# A minibinder at the surface of a bacterial oxidase-like protein

A tryptophan stands out on one strand of the target, a bacterial pyridoxamine 5'-phosphate oxidase N-terminal domain-containing protein. The starting minibinder, 65 residues long, met it and the surrounding surface with two helices and the loop between them.

Target sequence: MNQLISKIIQHEGAATIVTYSGGEPHLTATWNSYIELDKTGQLLIPAGGYHKTESNINSGSKLIMLIASKEVAGKQGMGTGLRLTGSAVFVAEGNVFNKTKNRFNWARAVLVFTVEKIEQLI

Starting binder: HKTEEQKKEIKEISEKMNKALKELVKAIEEGTSEGPPPKNEEEKKMMIDGVKWFVKLFIEGLKKS

Predicted complex (target, then binder):
């Protein structure tokens, strides 16, 4: 499944990020090209804003991320999309943050997403 | 085989998701979204189309699970 994630994020597209405050969803977005899959299977996303998303995470919300590409083969033909569910933390120091800051100078943190469930939608 | 309570919950979640989507789309269009801003109109359309499609898939997944 990490190979499918890697294939999808090699093609530009919007990725949707969902968190909750007491059942109320909050939606934001990033780009596939901003997402890095690390060697441990975590997803690393540069964070400039995301203050409401961070507030929801700090209050105990899981994170749902939706990624897709029409250039990757899916279940029934060309085009696939995944729903990723897991936990996340915002990291504002250390080597991972420093590397992210070098690539994205506007980043205040890295959103580190540990994927616990993967659902292929198409 | 979903109960009437489950159907009501799915409808409420779907309504909240669609409201949140409208708020995100407006924020992207206005350049006030908390995520990275699109660089031009082409990227803006790509991001908006993408998030709309994903919310549709999210809601459809609720009805099937």
């Amino acid at each position: 499944m990490n190979q499918l994630i890697s294939k999808i994020i090699q093609h530009e597209g919007a990725a949707t990020i969902v968190t909750y405050s007491g059942g109320e969803p909050h939606l934001t977005a990033t780009w596939n090209s901003y997402i890095e899959l690390d060697k441990t299977g975590q997803l690393l996303i540069p964070a400039g804003g995301y203050h409401k998303t961070e507030s929801n995470i700090n209050s105990g919300s899981k994170l749902i991320m939706l990624i897709a590409s029409k250039e990757v083969a899916g279940k029934q033909g060309m085009g696939t999309g995944l729903r990723l569910t897991g936990s996340a933390v915002f990291v504002a120091e250390g080597n991972v943050f420093n590397k992210t800051k070098n690539r994205f100078n506007w980043a205040r943190a890295v959103l580190v997403f540990t994927v616990e469930k993967i659902e292929q939608l198409i | 085989h979903k109960t009437e309570e489950q159907k009501k919950e799915i409808k409420e979640i779907s309504e909240k998701m669609n409201k949140a989507l409208k708020e995100l789309v407006k924020a992207i269009e206005e350049g006030t979204s908390e995520g990275p801003p699109p660089k031009n109109e082409e990227e803006k359309k790509m991001m908006i189309d993408g998030v709309k499609w994903f919310v549709k898939l999210f809601i459809e997944g609720l009805k099937k699970s």

All structures and binding effects here were computed rather than measured, and may be mistaken.

## The two helices

The first mutant, p.Ala20Leu, enlarged an alanine in the binder's first helix that rested against the target's Pro25 and Leu27. It ranked far lower than the starting design. Leucine kept those partners and added His26, but the binder's Glu34 lost its packing against the target's His26 and Thr28 and its backbone hydrogen bond to Tyr50. Reaching toward His26 may have displaced the binder's loop.

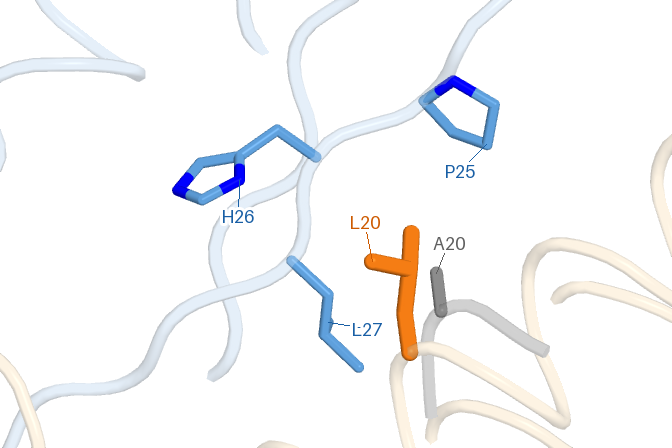
The p.Ala20Leu mutation, with the old side chain in gray, the new one in orange and the target's Pro25, His26 and Leu27 in blue. Throughout, dashed lines are the polar contacts of just the one model drawn; a bond that most other predictions lack is treated as absent in the text.

In the second helix, p.Gly61Ala replaced a glycine that only grazed the target's Arg83. This mutant scored above the start and became the best design so far. Alanine brushed both Arg83 and Leu121. Such light contact explains little, so the gain may reflect alanine's greater preference for helices.

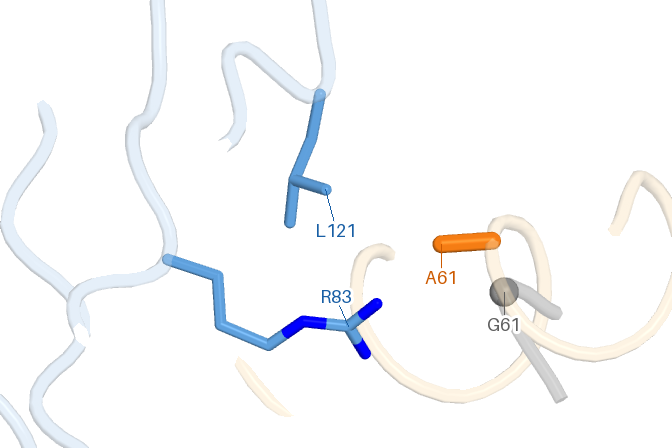
The p.Gly61Ala mutation beside the target's Arg83 and Leu121.

## The loop and the strands around Trp31

The binder's loop laid a proline against the target's Thr30, Trp31 and Tyr34, and p.Pro36Val exchanged it for valine. The result ranked lower than the best design so far. Valine touched the target's Trp106 instead, while the binder's Glu34 lost packing and its backbone bond to the target's Tyr50. Proline's rigid ring probably helped position the loop.

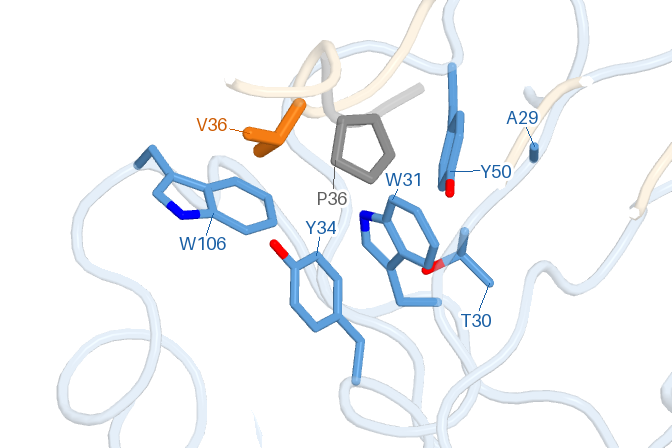
The p.Pro36Val mutation with the target's Thr30, Trp31, Tyr34 and Trp106.

Next, p.Glu34Ser shortened a glutamate that hydrogen-bonded to the target's His26 and Thr53 and to the backbone from Tyr50 through Thr53. The ranking hardly moved, and glutamate stayed. Serine bonded to the target's Thr28, and its backbone paired with Gly49 and Tyr50, apparently making up for the lost bonds.

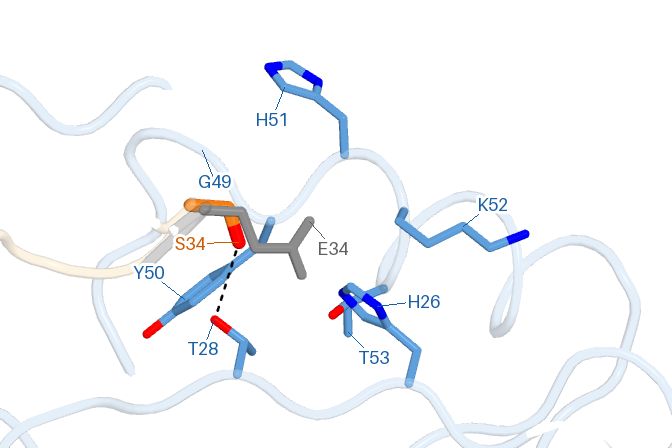
The p.Glu34Ser mutation among the target's His26, Thr28, Gly49, Tyr50 and Thr53.

With p.Phe54Tyr, a hydroxyl was added to a second-helix ring that lay against the target's Thr16, Val18 and Leu66. It scored about level with the best design so far and was not kept. Tyrosine hydrogen-bonded to the target's backbone at Ala14 and Ala68, but the binder's Trp53 lost contact with the target's Ile122. Gains and losses may have cancelled.

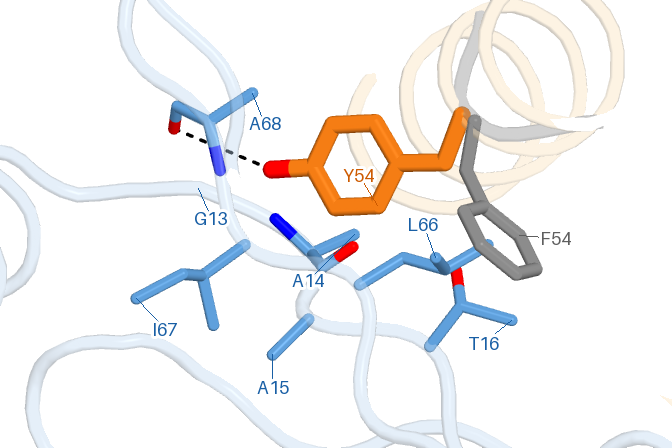
The p.Phe54Tyr mutation facing the target's Ala14, Thr16, Leu66 and Ala68.

The mutation p.Met47Ile altered a methionine nestled against the target's Ala14, Ala29 and Trp31. This design ranked lower. Isoleucine reached the same residues, so the local contacts offer no explanation. Its stiffer, branched shape may have shifted the binder, whose Glu34 lost some of its contacts.

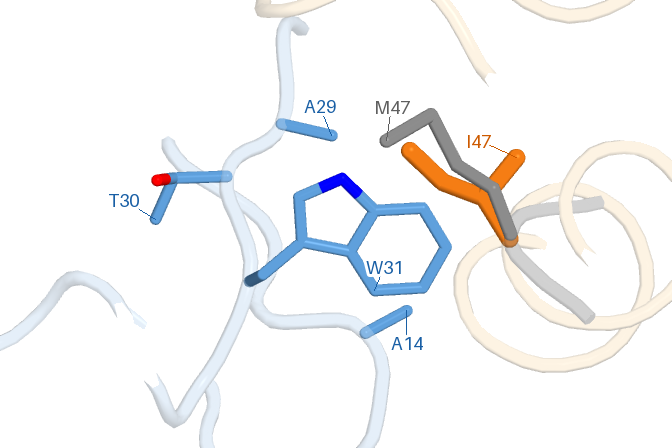
The p.Met47Ile mutation near the target's Ala14, Ala29 and Trp31.

Back in the loop, p.Glu34Val put a hydrophobic residue where glutamate had bonded to the target's His26, Thr53 and nearby backbone. It scored below the best design so far. Valine leaned on the target's Thr28 and Tyr50 without hydrogen bonding, and the binder's Gly35 lost its bond to Thr28. Serine had also cost that Gly35 bond, so the likelier problem was valine's failure to supply replacements.

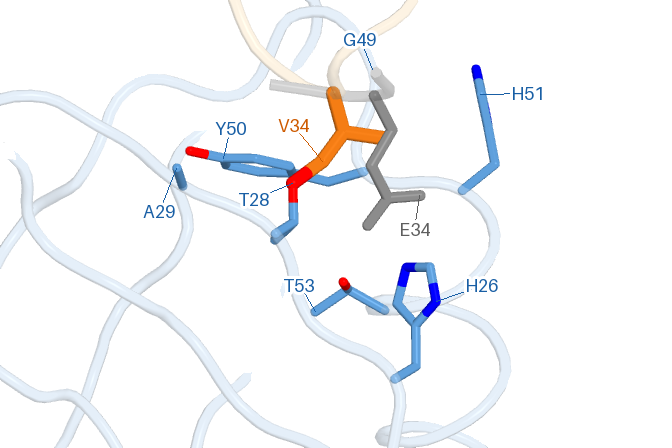
The p.Glu34Val mutation with the target's His26, Thr28, Tyr50 and Thr53.

## The patch at the target's Glu24 and Pro25

In the first helix, p.Lys16Ser removed a lysine that touched the target's Pro25 and formed a salt bridge with Glu24. The mutant ranked about the same. Serine retained only the Pro25 contact, suggesting that the salt bridge contributed little.

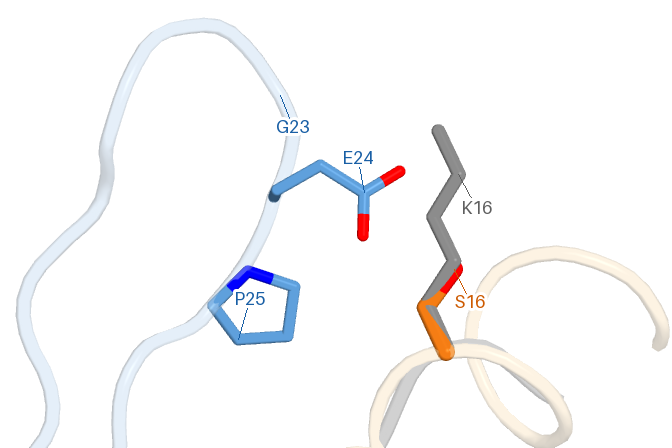
The p.Lys16Ser mutation beside the target's Gly23, Glu24 and Pro25.

Then p.Lys16Glu reversed the charge of that same partner of the target's Glu24. Again the ranking was essentially unchanged. Glutamate also touched only Pro25, and water may have screened the like charges. Neither replacement for lysine was carried forward.

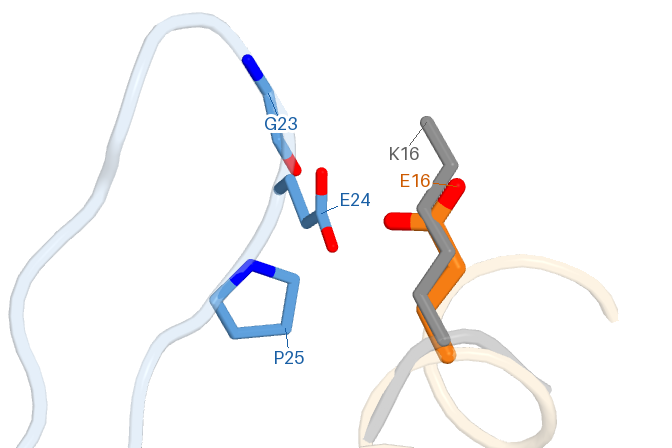
The p.Lys16Glu mutation beside the target's Gly23, Glu24 and Pro25.

## From the loop proline along the second helix

The mutation p.Pro36Leu placed a larger side chain where proline met the target's Thr30, Trp31 and Tyr34. It ranked lower than the best design so far. Leucine kept Tyr34 and reached Trp106, while the binder's Glu34 traded its bond to the target's His26 for others. Both proline replacements gave up Thr30 and Trp31 and disturbed Glu34, consistent with proline setting the loop's shape.

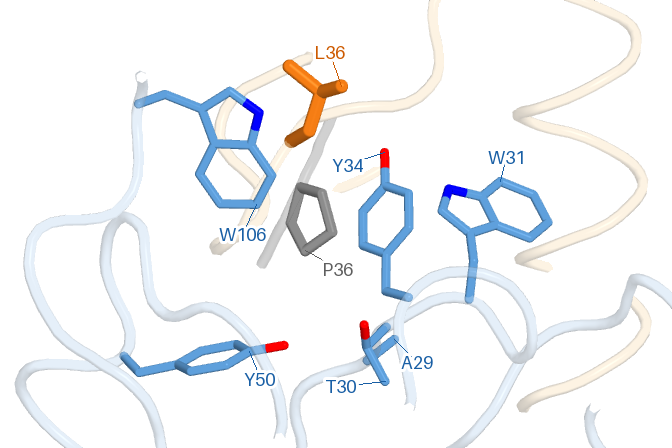
The p.Pro36Leu mutation with the target's Thr30, Trp31, Tyr34 and Trp106.

A second-helix glycine that scarcely reached the target's Ala14 gained a side chain in p.Gly50Val. The mutant scored far below the best design so far. Valine pressed against Ala14, but the binder's Trp53 lost the target's Lys70, and the binder's Glu34 lost contacts too. The added bulk probably wedged the helix away from the target.

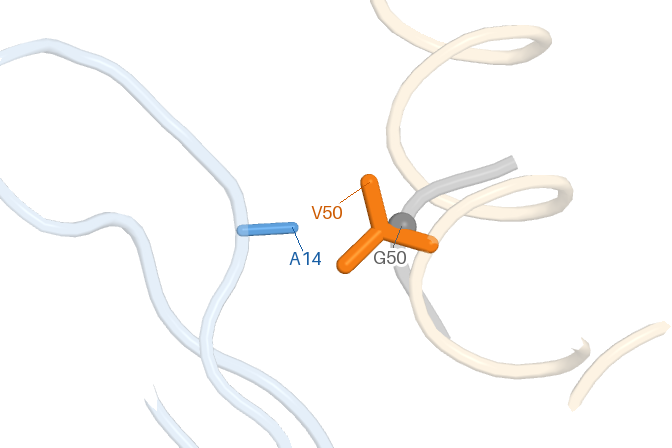
The p.Gly50Val mutation opposite the target's Ala14.

One helical turn along, p.Phe54Asn swapped the ring lying on the target's Thr16, Val18 and Leu66 for a small amide. It ranked higher, and Asn54 joined Ala61 in the best design so far. Asparagine hydrogen-bonded to the target's Thr16 and to the backbone of Ala14 and Leu66, while the binder's Leu57 and Ala61 settled against the target's Leu121. Tyrosine had also bonded to the backbone without benefit, so the advantage plausibly came from combining hydrogen bonds with a compact side chain.

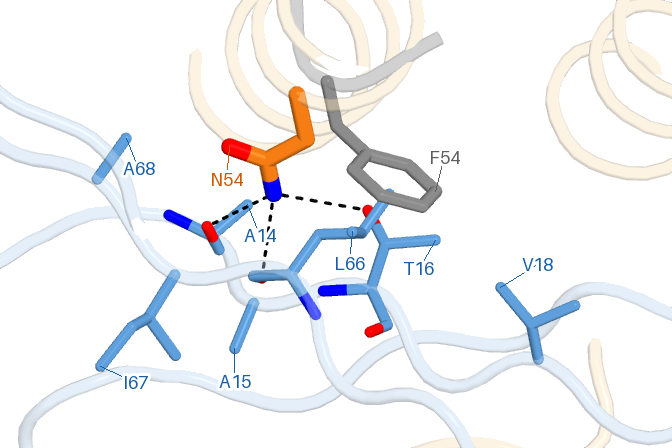
The p.Phe54Asn mutation facing the target's Ala14, Thr16, Val18 and Leu66.

## Beside the target's Thr28

The loop mutation p.Ser33Asn changed a serine that only skimmed the target's Thr28. It scored on a par with the best design so far and was left behind. Asparagine made equally faint contact, suggesting a peripheral position.

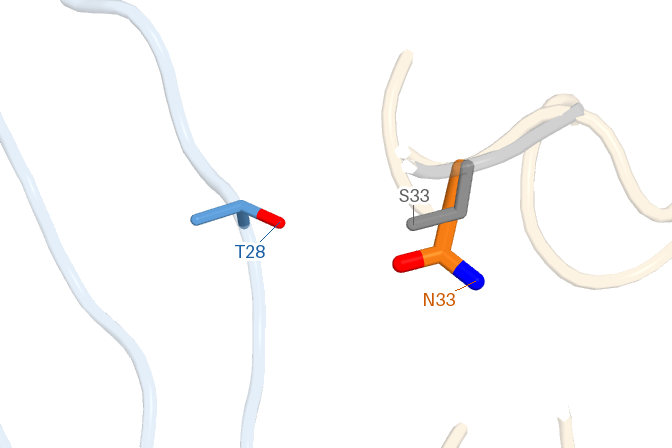
The p.Ser33Asn mutation next to the target's Thr28.

Next door, p.Glu34Asp preserved the charge but shortened the side chain that reached the target's His26 and Thr53. The ranking held steady, and glutamate remained. Much like serine, aspartate bonded to the target's Thr28 and paired its backbone with Gly49 and Tyr50; it also bonded to the backbone of Tyr50 and His51. This site seemed to accept alternative polar networks.

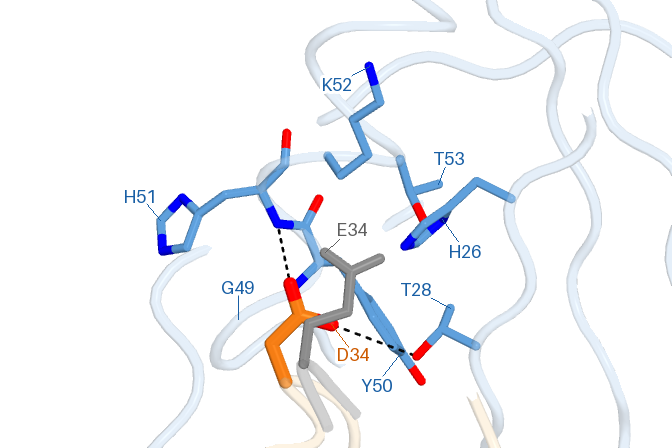
The p.Glu34Asp mutation among the target's His26, Thr28, Gly49, Tyr50 and His51.

## The flanks of the helices

In p.Trp53Tyr, a smaller aromatic replaced the tryptophan covering the target's Ala68, Ser69 and Lys70. The two designs ranked about equally, and tryptophan was retained. Tyrosine still covered Ala68 and Lys70, which was apparently enough.

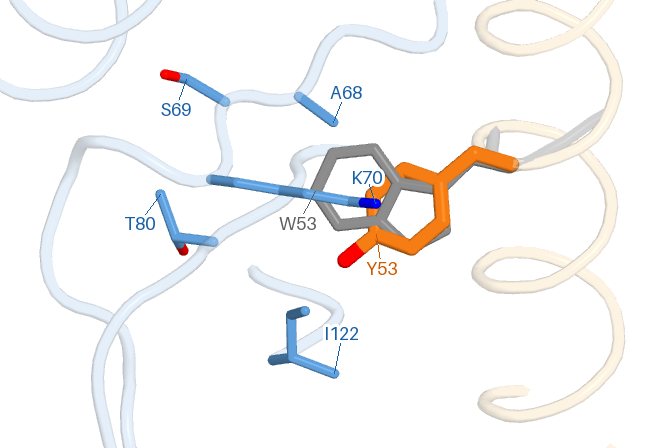
The p.Trp53Tyr mutation with the target's Ala68, Ser69 and Lys70.

On the first helix, p.Ala20Tyr introduced a large ring where alanine touched the target's Pro25 and Leu27. It scored about the same as the best design so far and was not adopted. Tyrosine lay against the target's Glu24 and Pro25 and hydrogen-bonded to Glu24, leaving the loop's hydrogen bonds intact. Size alone therefore cannot explain leucine's result. Side-chain direction may matter more, although the two mutations were made in different backgrounds.

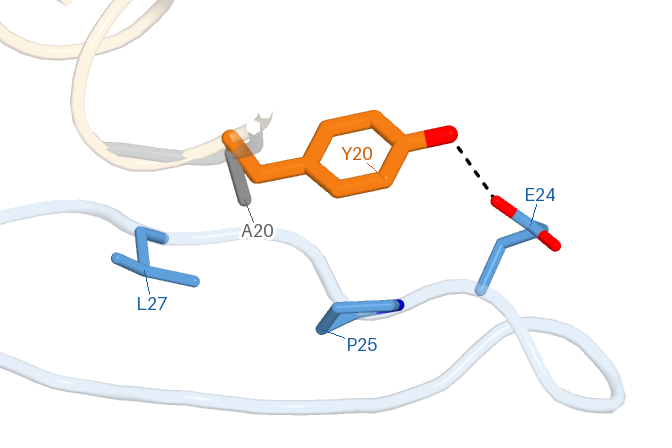
The p.Ala20Tyr mutation near the target's Glu24, Pro25 and Leu27.

## The whole interface

The best design overall carried p.Phe54Asn + p.Gly61Ala. It ranked far higher than the start, and its interface was predicted with confidence.

Final binder: HKTEEQKKEIKEISEKMNKALKELVKAIEEGTSEGPPPKNEEEKKMMIDGVKWNVKLFIEALKKS

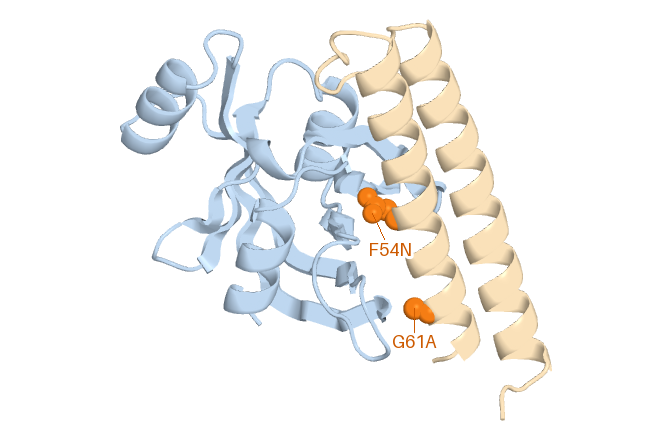
The final complex, with the target in pale blue, the binder in pale orange and the side chains changed by p.Phe54Asn + p.Gly61Ala as orange spheres.

Against this target, the predictions favor a second helix that lies close to the strands. That means a compact hydrogen-bonding side chain at binder position 54, facing the target's Ala14, Thr16 and Leu66. It also means alanine over glycine at 61, glycine over valine at 50, and methionine over isoleucine at 47, beside the target's Trp31. Either tryptophan or tyrosine suits position 53.

In the binder's loop, they favor proline at 36 and a polar residue at 34 that preserves the backbone bond to the target's Tyr50. Binder positions 16 and 33 tolerated the changes tried. The choices to avoid are valine at 34, valine or leucine at 36, and especially leucine at 20 or valine at 50, where new local contacts came with losses elsewhere in the modelled interface.